Nanobody design against a bacterial diphosphokinase

The target is bacterial 2-amino-4-hydroxy-6-hydroxymethyldihydropteridine diphosphokinase.

Target sequence: MPEALIALGSNVGDRLAFLRKAVGVLAEIVCVRALSAIYETAPMYVTDQPPYLNAAIRIDTNLSPMALLTKLKEIERLVGRHDGRRYGPREIDLDLVGYGALAYRYSDAKKLWLQVPHPRTPERRFVLEPLADIAPEYVLPGLDRVDRLLRQTEGDAETVRRIDDALFPI

Starting nanobody, numbered sequentially along the chain: QVQLQESGGGLVQPGGSLRLSCAASGFLSSNSFLSWVRQAPGEGREWVSSILVGNDLTYYADSVKGRFTIARDNVKNTLYLLMDSLKSDDTAVYYCARYNLVTGAYSWGQGTQVTVSS

The predicted pose of the binder on its target:
């Protein structure tokens, strides 16, 4: 049964509630193997955006990469609105960042629908920090182990802070 | 609706051990987190540990990691907290809580007192 690594992000509204709801919906339909801590990051592309909360989840699934992506997009709509701008505030983002040992790319004449692993993953500490919680040994195909990739982003360490305990209600 | 009832608190010496129990009445869906949260006098609530019902994934606050163990008995519908190597800083009222990840619904027990003193 293939494993998959999913990145979660939220930077508008009750960010923790959106992350929690996404996890809850996923737990009903896939086998959840691990959840990361929650990390707070600055927006990468838009000034004046609220800070993101980011997390990662490790699952087992029989869904193909495209079927899983389709399900993730359904969950995004269920949890929040998906009609915002591409790089503006998001109630919830769910991204497929690893799928077994597979290097996978699907596009058609209109656009690139899916690329796993994303070629910029090694540059994205906000993805790598949560991934290292749940899969430090995982080798992103054509790249390296998550823990080694994380160490290569040390120059950005101050932009990603663990906010431990926040996934769980108090 | 889920009702939660804690038990097992008491007075214990530093370095001692204690097991807390939380009996749940009602159905616990796989998208529920069950948690232990504690509150020392004059302090805010502090998250201690959680378990995800469906897959029994466990999480611990750094302050208790390696000393406390959360566990669940699905047949008895009961959550446990095994507390080892207790310190005076662990003195608090311990609450059992359930959070439905999808609906946001919360349930809390009434708490059980743990006192660690020499």
């Amino acid at each position: 049964m293939p494993e998959a690594l999913i990145a979660l992000g939220s930077n508008v509204g009750d960010r923790l509630a959106f992350l929690r709801k996404a996890v809850g919906v996923l737990a009903e339909i896939v086998c959840v193997r691990a959840l990361s801590a929650i990390y707070e990051t600055a927006p990468m592309y838009v000034t004046d955006q609220p800070p993101y909360l980011n997390a990662a989840i490790r699952i087992d699934t029989n869904l193909s990469p495209m079927a899983l992506l389709t399900k993730l997009k359904e969950i995004e709509r269920l949890v929040g609105r998906h009609d915002g701008r591409r790089y503006g505030p998001r109630e919830i983002d769910l991204d497929l960042v690893g799928y077994g040992a597979l290097a996978y790319r699907y596009s058609d004449a209109k656009k690139l629908w899916l690329q796993v692993p994303h070629p910029r993953t090694p540059e994205r500490r906000f993805v790598l920090e949560p991934l290292a919680d749940i899969a430090p040994e995982y080798v992103l195909p054509g790249l390296d182990r998550v823990d080694r990739l994380l160490r290569q982003t040390e120059g950005d360490a101050e932009t990603v802070r663990r906010i431990d305990d926040a996934l769980f209600p108090i | 609706q889920v009702q939660l009832q804690e038990s097992g608190g008491g007075l214990v010496q530093p370095g001692g051990s204690l097991r807390l129990s939380c009996a749940a009445s009602g159905f616990l869906s796989s998208n529920s987190f069950l948690s232990w949260v504690r509150q020392a006098p004059g302090e805010g609530r502090e998250w201690v540990s959680s378990i995800l019902v469906g897959n029994d994934l466990t999480y611990y606050a750094d302050s208790v990691k390696g000393r406390f163990t959360i566990a669940r008995d699905n047949v008895k519908n009961t959550l446990y907290l095994l507390m080892d190597s207790l310190k005076s800083d662990d003195t608090a009222v311990y609450y059992c809580a359930r959070y439905n990840l999808v609906t946001g619904a919360y349930s809390w027990g009434q708490g059980t007192q743990v006192t660690v003193s020499s």

All structures and outcomes here are computed predictions, and none has been checked by experiment.

Step 1. Y99F+G104E+Y106E: predicted binding improves greatly over the starting design. In the binder's CDR3, Y99 lies against target R20 and P169, whereas F99 sits against F168 and P169, a nonpolar patch that plausibly suits a ring without a hydroxyl. Position 104 goes from no lasting contact to grazing target K21. Binder Y106 rests on target P169 and hydrogen-bonds to the I170 backbone, while E106 only brushes P169. The pose shifts, moving binder N31's hydrogen bond from target E28 to the A27 backbone, and binder N55's from the backbone of target V32 to that of R33. No single replacement can take the credit, and all three carry forward.

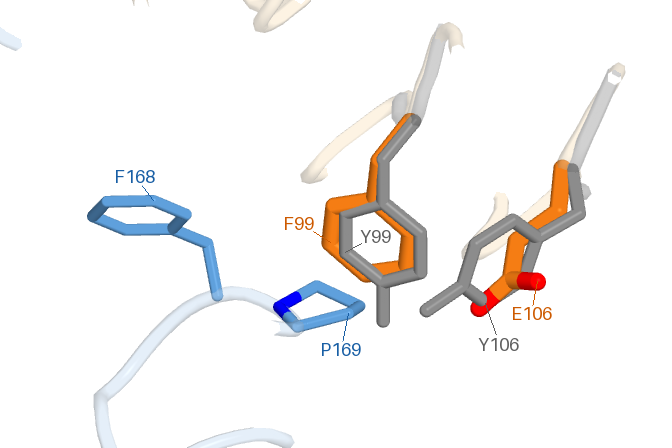
Y99F and Y106E near target F168 and P169, with the old binder overlaid on the new pose, old side chains in gray, new ones in orange and target residues in blue. These views use one predicted model apiece and draw its polar contacts as dashes; the text goes by what most predictions agree on, which may be fewer bonds.

Step 2. The F33Y+V102T replacements severely compromise predicted affinity relative to the best design so far, and are dropped. Binder F33, in CDR1, nestles against target L35 and F168, and V102, in CDR3, against target helix residues A27 and E28. The variant has no reliable placement on the target. Both changes put a hydroxyl on a nonpolar side chain, which can be costly to bury, but this step cannot separate them.

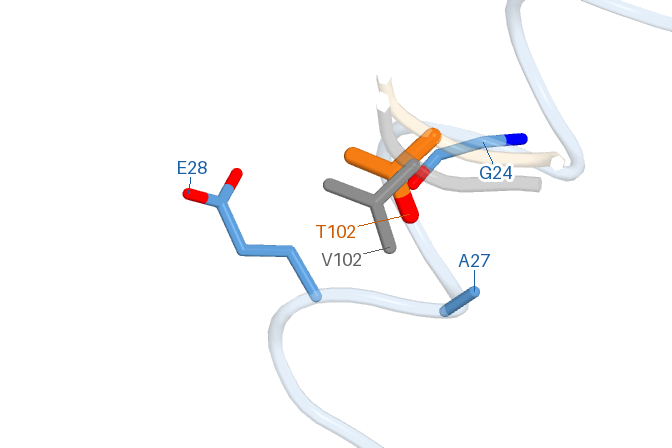
V102T overlaid on the earlier pose, beside target G24, A27 and E28.

Step 3. For the F33L+L57I variant, the modelled interface binds far worse than in the best design so far, so it is set aside. Binder F33 normally meets target L35 and F168, and L57, in CDR2, covers A34 on a target strand. No convincing complex emerges even though both positions stay hydrophobic, which suggests that shape matters: leucine lacks the flat ring, and isoleucine branches closer to the backbone.

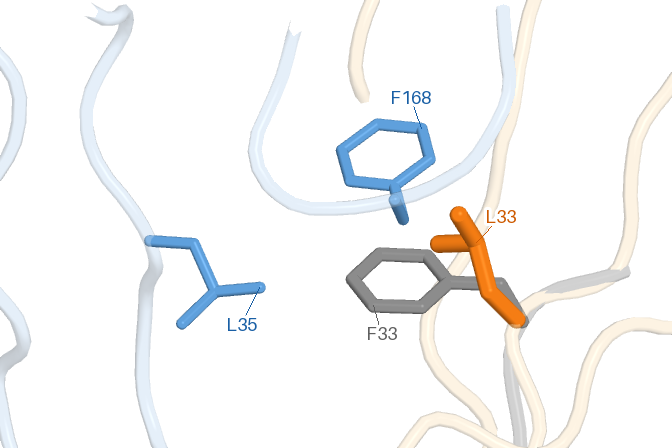
F33L overlaid on the earlier pose, beside target L35 and F168.

Step 4. L52W+Y59T: predicted binding deteriorates sharply versus the best design so far. In CDR2, L52 only skims target V32 and R33, while W52 reaches V23, A27, V32 and L35. Binder T59 still touches target F168 but lacks the tyrosine's hydrogen bond to the L35 backbone. As the pose shifts, binder N31 swaps its backbone bond for one to target E28, and binder N55 and L57 let go of target R33 and A34. The extra packing apparently cannot repay the looser hold on the strand, and neither change is kept.

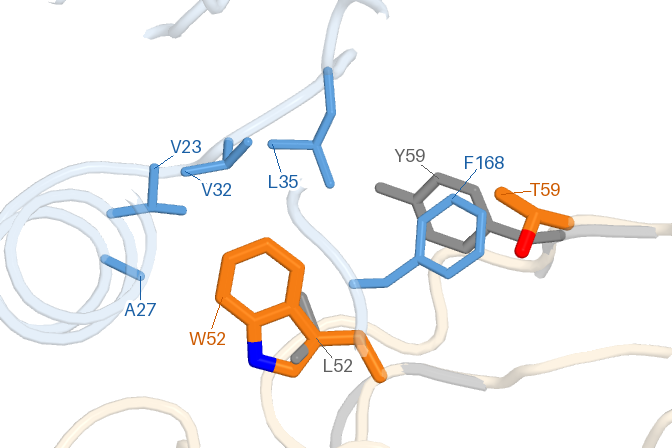
L52W and Y59T near target V23, A27, V32, L35 and F168, with the old binder overlaid on the new pose.

Step 5. The F99I+V102L+E104P replacements leave predicted affinity about level with the best design so far. Binder I99 keeps target P169 but loses F168, the longer L102 trades target A27 for G24 and V25 while retaining E28, and P104 gives up the faint touch on target K21. Binder N31 gains hydrogen bonds to the backbone of target V30 and V32. Gains and losses may simply cancel, and the changes are not adopted.

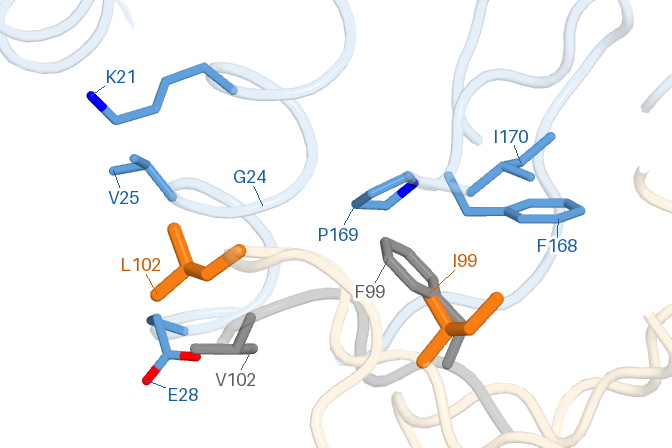
V102L and F99I among target K21, G24, V25, E28, F168, P169 and I170.

Step 6. For the F33I+F99V variant, the interface is predicted to bind much worse than in the best design so far. The binder's rings both lean on target F168, with F33 also reaching L35 and F99 reaching P169. With smaller, branched side chains there is no dependable pose, perhaps because they cannot cover this patch. Both phenylalanines stay.

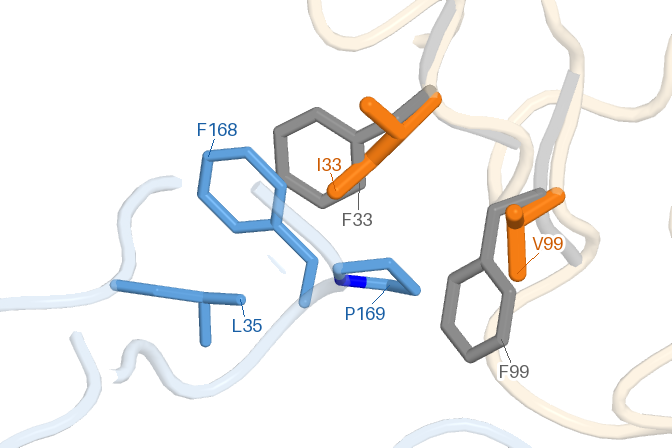
F33I and F99V overlaid on the earlier pose, beside target L35, F168 and P169.

Step 7. N31L+L52E: computed binding falls far below that of the best design so far, and the pair is discarded. Binder N31 hydrogen-bonds to the target A27 backbone, which a leucine side chain cannot do. Binder L52 sits at the edge of target V32 and R33, where glutamate might pay for partial burial despite the nearby arginine. Both explanations are tentative, since the variant's position on the target is unresolved.

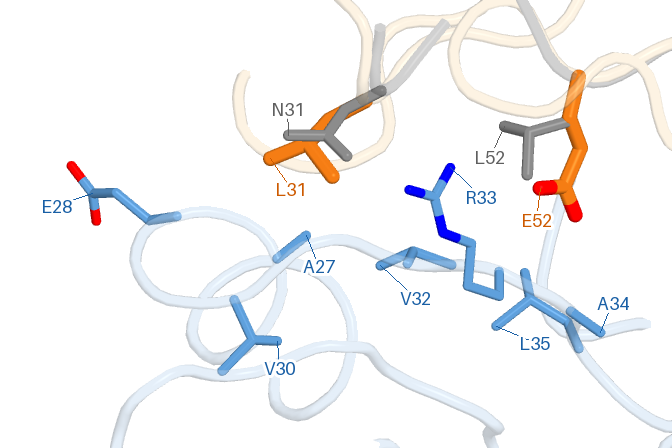
L52E and N31L overlaid on the earlier pose, beside target A27, E28, V30 and V32 to L35.

Step 8. The S50G+L57V replacements greatly weaken expected affinity compared with the best design so far, and are not retained. Binder S50 touches target F168, and binder L57 touches target A34. The variant yields no trustworthy complex. Trimming both CDR2 side chains may leave gaps, and glycine may also loosen the backbone.

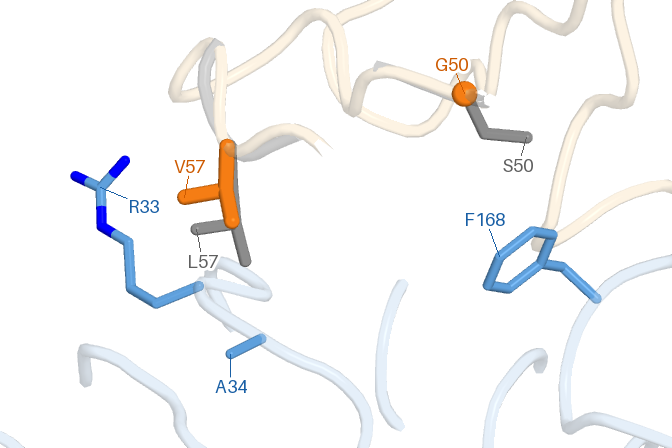
L57V and S50G overlaid on the earlier pose, beside target R33, A34 and F168.

Step 9. For the V102T+E106T variant, the modelled interface binds better than in the best design so far, and both replacements carry forward. Binder T102 keeps valine's contact with target E28 but not A27, and T106 loses the slight touch on target P169. These local losses do not explain the gain. It may come from binder N31, which now rests on target A27 and adds hydrogen bonds to the V30 and V32 backbone, although those bonds bring no net benefit in step 5. Since V102T is tolerated here, F33Y becomes the likelier culprit in step 2.

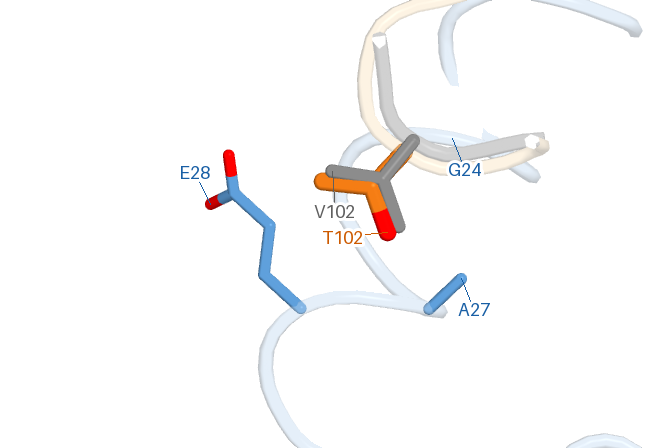
V102T beside target G24, A27 and E28.

Step 10. Y59L+F99L+E104P: predicted binding deteriorates steeply versus the best design so far, and none of the three is kept. Before the change, binder Y59 bonds to the target L35 backbone and leans on F168, binder F99 covers target F168 and P169, and binder E104 grazes target R20 and K21. Afterwards no pose is credible. Step 5 tolerates P104 with an aliphatic residue at 99, so suspicion falls mainly on losing the tyrosine.

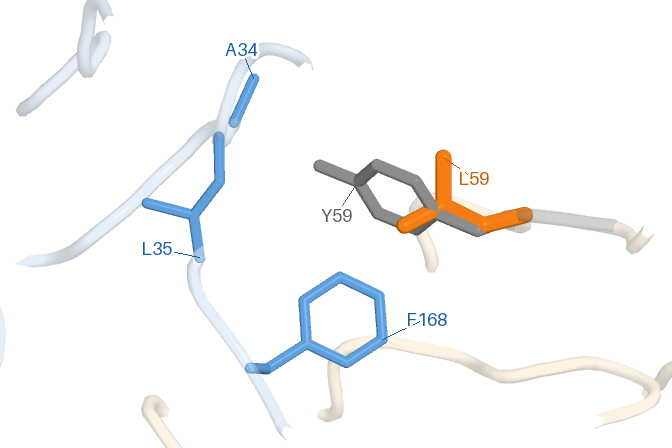
Y59L overlaid on the earlier pose, beside target A34, L35 and F168.

Step 11. The L52Y+F99D+L101S replacements badly compromise computed affinity against the best design so far, and are rejected. In that design, binder L52 rests on target V32 and R33, F99 on target F168 and P169, and L101 on target V32. The variant cannot be placed with confidence. A charge at 99 and a small polar group at 101 probably strip away hydrophobic packing, while tyrosine may crowd position 52.

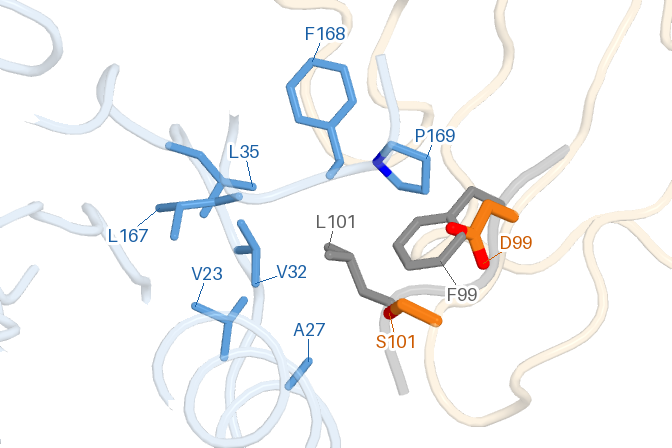
L101S and F99D overlaid on the earlier pose, beside target V23, A27, V32, L35 and L167 to P169.

Step 12. For the N31V+Y59I variant, the interface is expected to bind far worse than in the best design so far, which stands. Binder V31 touches target G24 and E28, in place of asparagine's bonds to the A27, V30 and V32 backbone. Binder I59 retains target F168 but loses the L35 bond. The pose slides, taking binder L52 off target V32 and R33 and bringing binder N55 and L57 to V32. As in step 4, touching F168 seems not to be enough at position 59, though that change is again not isolated.

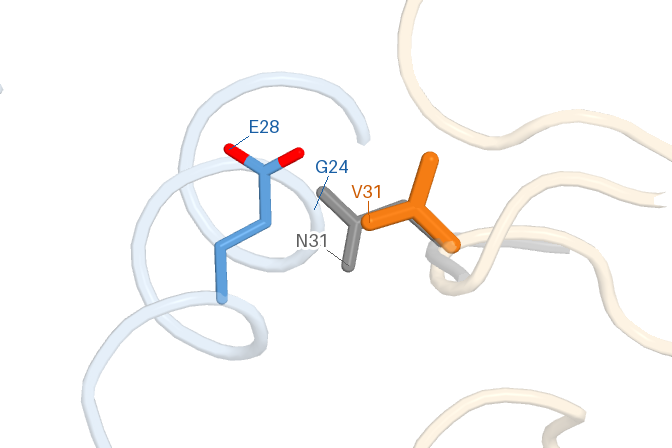
N31V near target G24 and E28, with the old binder overlaid on the new pose.

Step 13. L52W+L101T: modelled binding drops far below that of the best design so far, so both leucines stay. Each contacts target V32, with binder L52 also meeting target R33, and the variant has no well-defined pose. Tryptophan may be too bulky and threonine too short and polar for this spot. Because binder Y59 is intact here, W52 may also share the blame in step 4.

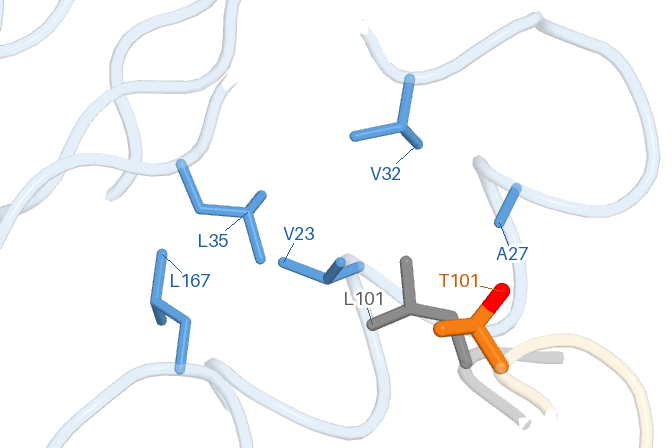
L101T overlaid on the earlier pose, beside target V23, A27, V32, L35 and L167.

Step 14. The S30R+N31A replacements boost predicted affinity over the best design so far, and both carry forward. Binder S30 has no lasting contact, but R30 hydrogen-bonds to the backbone of target A27 and V30 and lies along E28. Its long side chain, rich in donors, plausibly suits exposed carbonyls at the end of the helix. Binder A31 gives up asparagine's backbone bonds and settles on target G24, so that role largely passes to its neighbour. In the shifted pose, binder S29 bonds to target E28, N55 switches from the target R33 backbone to V32, and L101 reaches target R20. Binder L52 loses target R33, and F99 loses target F168.

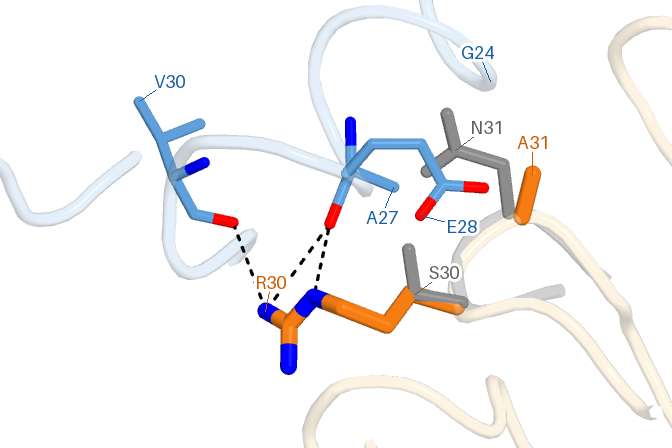
N31A and S30R near target G24, A27, E28 and V30, with the old binder overlaid on the new pose.

Step 15. For the A31H+F99E variant, the computed interface binds much worse than in the best design so far, and the pair is dropped. Binder A31 fits against target G24, whereas H31 finds no stable partner. Binder F99 lies on target R20 and P169, but E99 ends up against L63 and S64, hydrogen-bonding to S64 in a different pose altogether. Added bulk at 31, charge at 99, or both probably disfavor the original arrangement.

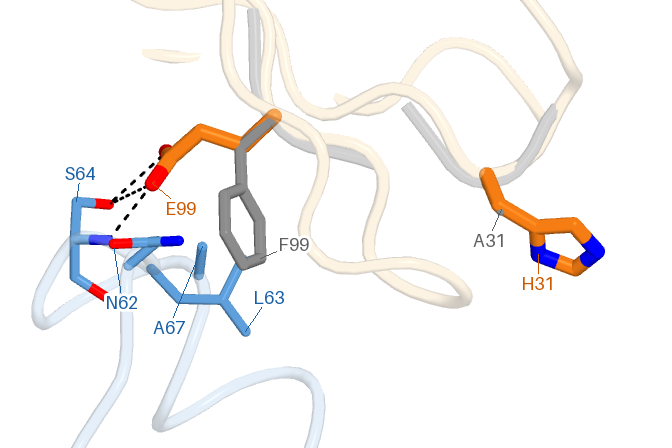
F99E and A31H with target N62, L63, S64 and A67, and the old binder overlaid on the new pose.

The best design overall comes from step 14 and carries S30R+N31A+Y99F+V102T+G104E+Y106T. It is predicted to bind far better than the start, with a confidently modelled interface.

Final sequence: QVQLQESGGGLVQPGGSLRLSCAASGFLSRASFLSWVRQAPGEGREWVSSILVGNDLTYYADSVKGRFTIARDNVKNTLYLLMDSLKSDDTAVYYCARFNLTTEATSWGQGTQVTVSS

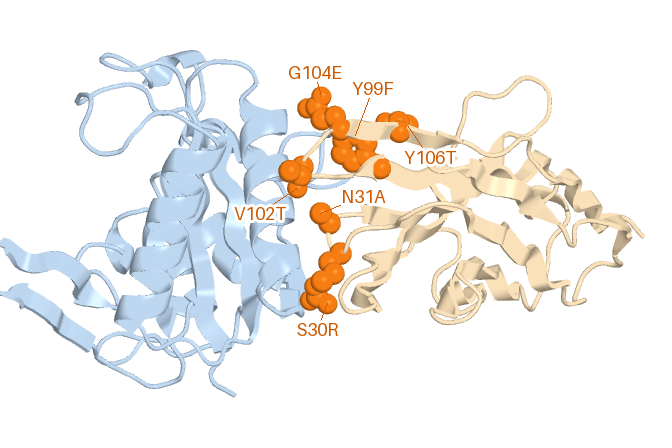
The whole final complex, with the target in pale blue, the binder in pale orange and side chains that differ from the start as orange spheres.

The predictions favor a binder that covers the hydrophobic patch of target L35, F168, P169 and I170, using binder F33, framework W47, S50, Y59 and F99. Phenylalanine is preferred at 33, and tyrosine at 59, where it combines packing with a bond to the target backbone. Position 99 appears to need a sizeable nonpolar side chain, with isoleucine tolerated in one combination. Leucines at binder 52 and 57 suit the target strand from V32 to L35, binder N55 bonds to its backbone, and leucine at 101 suits the target helix at R20, V23 and G24.

They also favor a CDR1 hydrogen-bond donor for the target backbone around A27 and V30, either N31 or, better, R30 paired with a small A31. Binder positions 102, 104 and 106 look more permissive, although E104 ends up near the like charge of target D14. The changes to avoid are losing the ring at 33 or 59, adding a hydroxyl at 33, placing acids at 52 or 99, putting large aromatics at 52, and shortening 50, 57 or 101. Every replacement comes in a combination, so these single-position preferences remain inferences.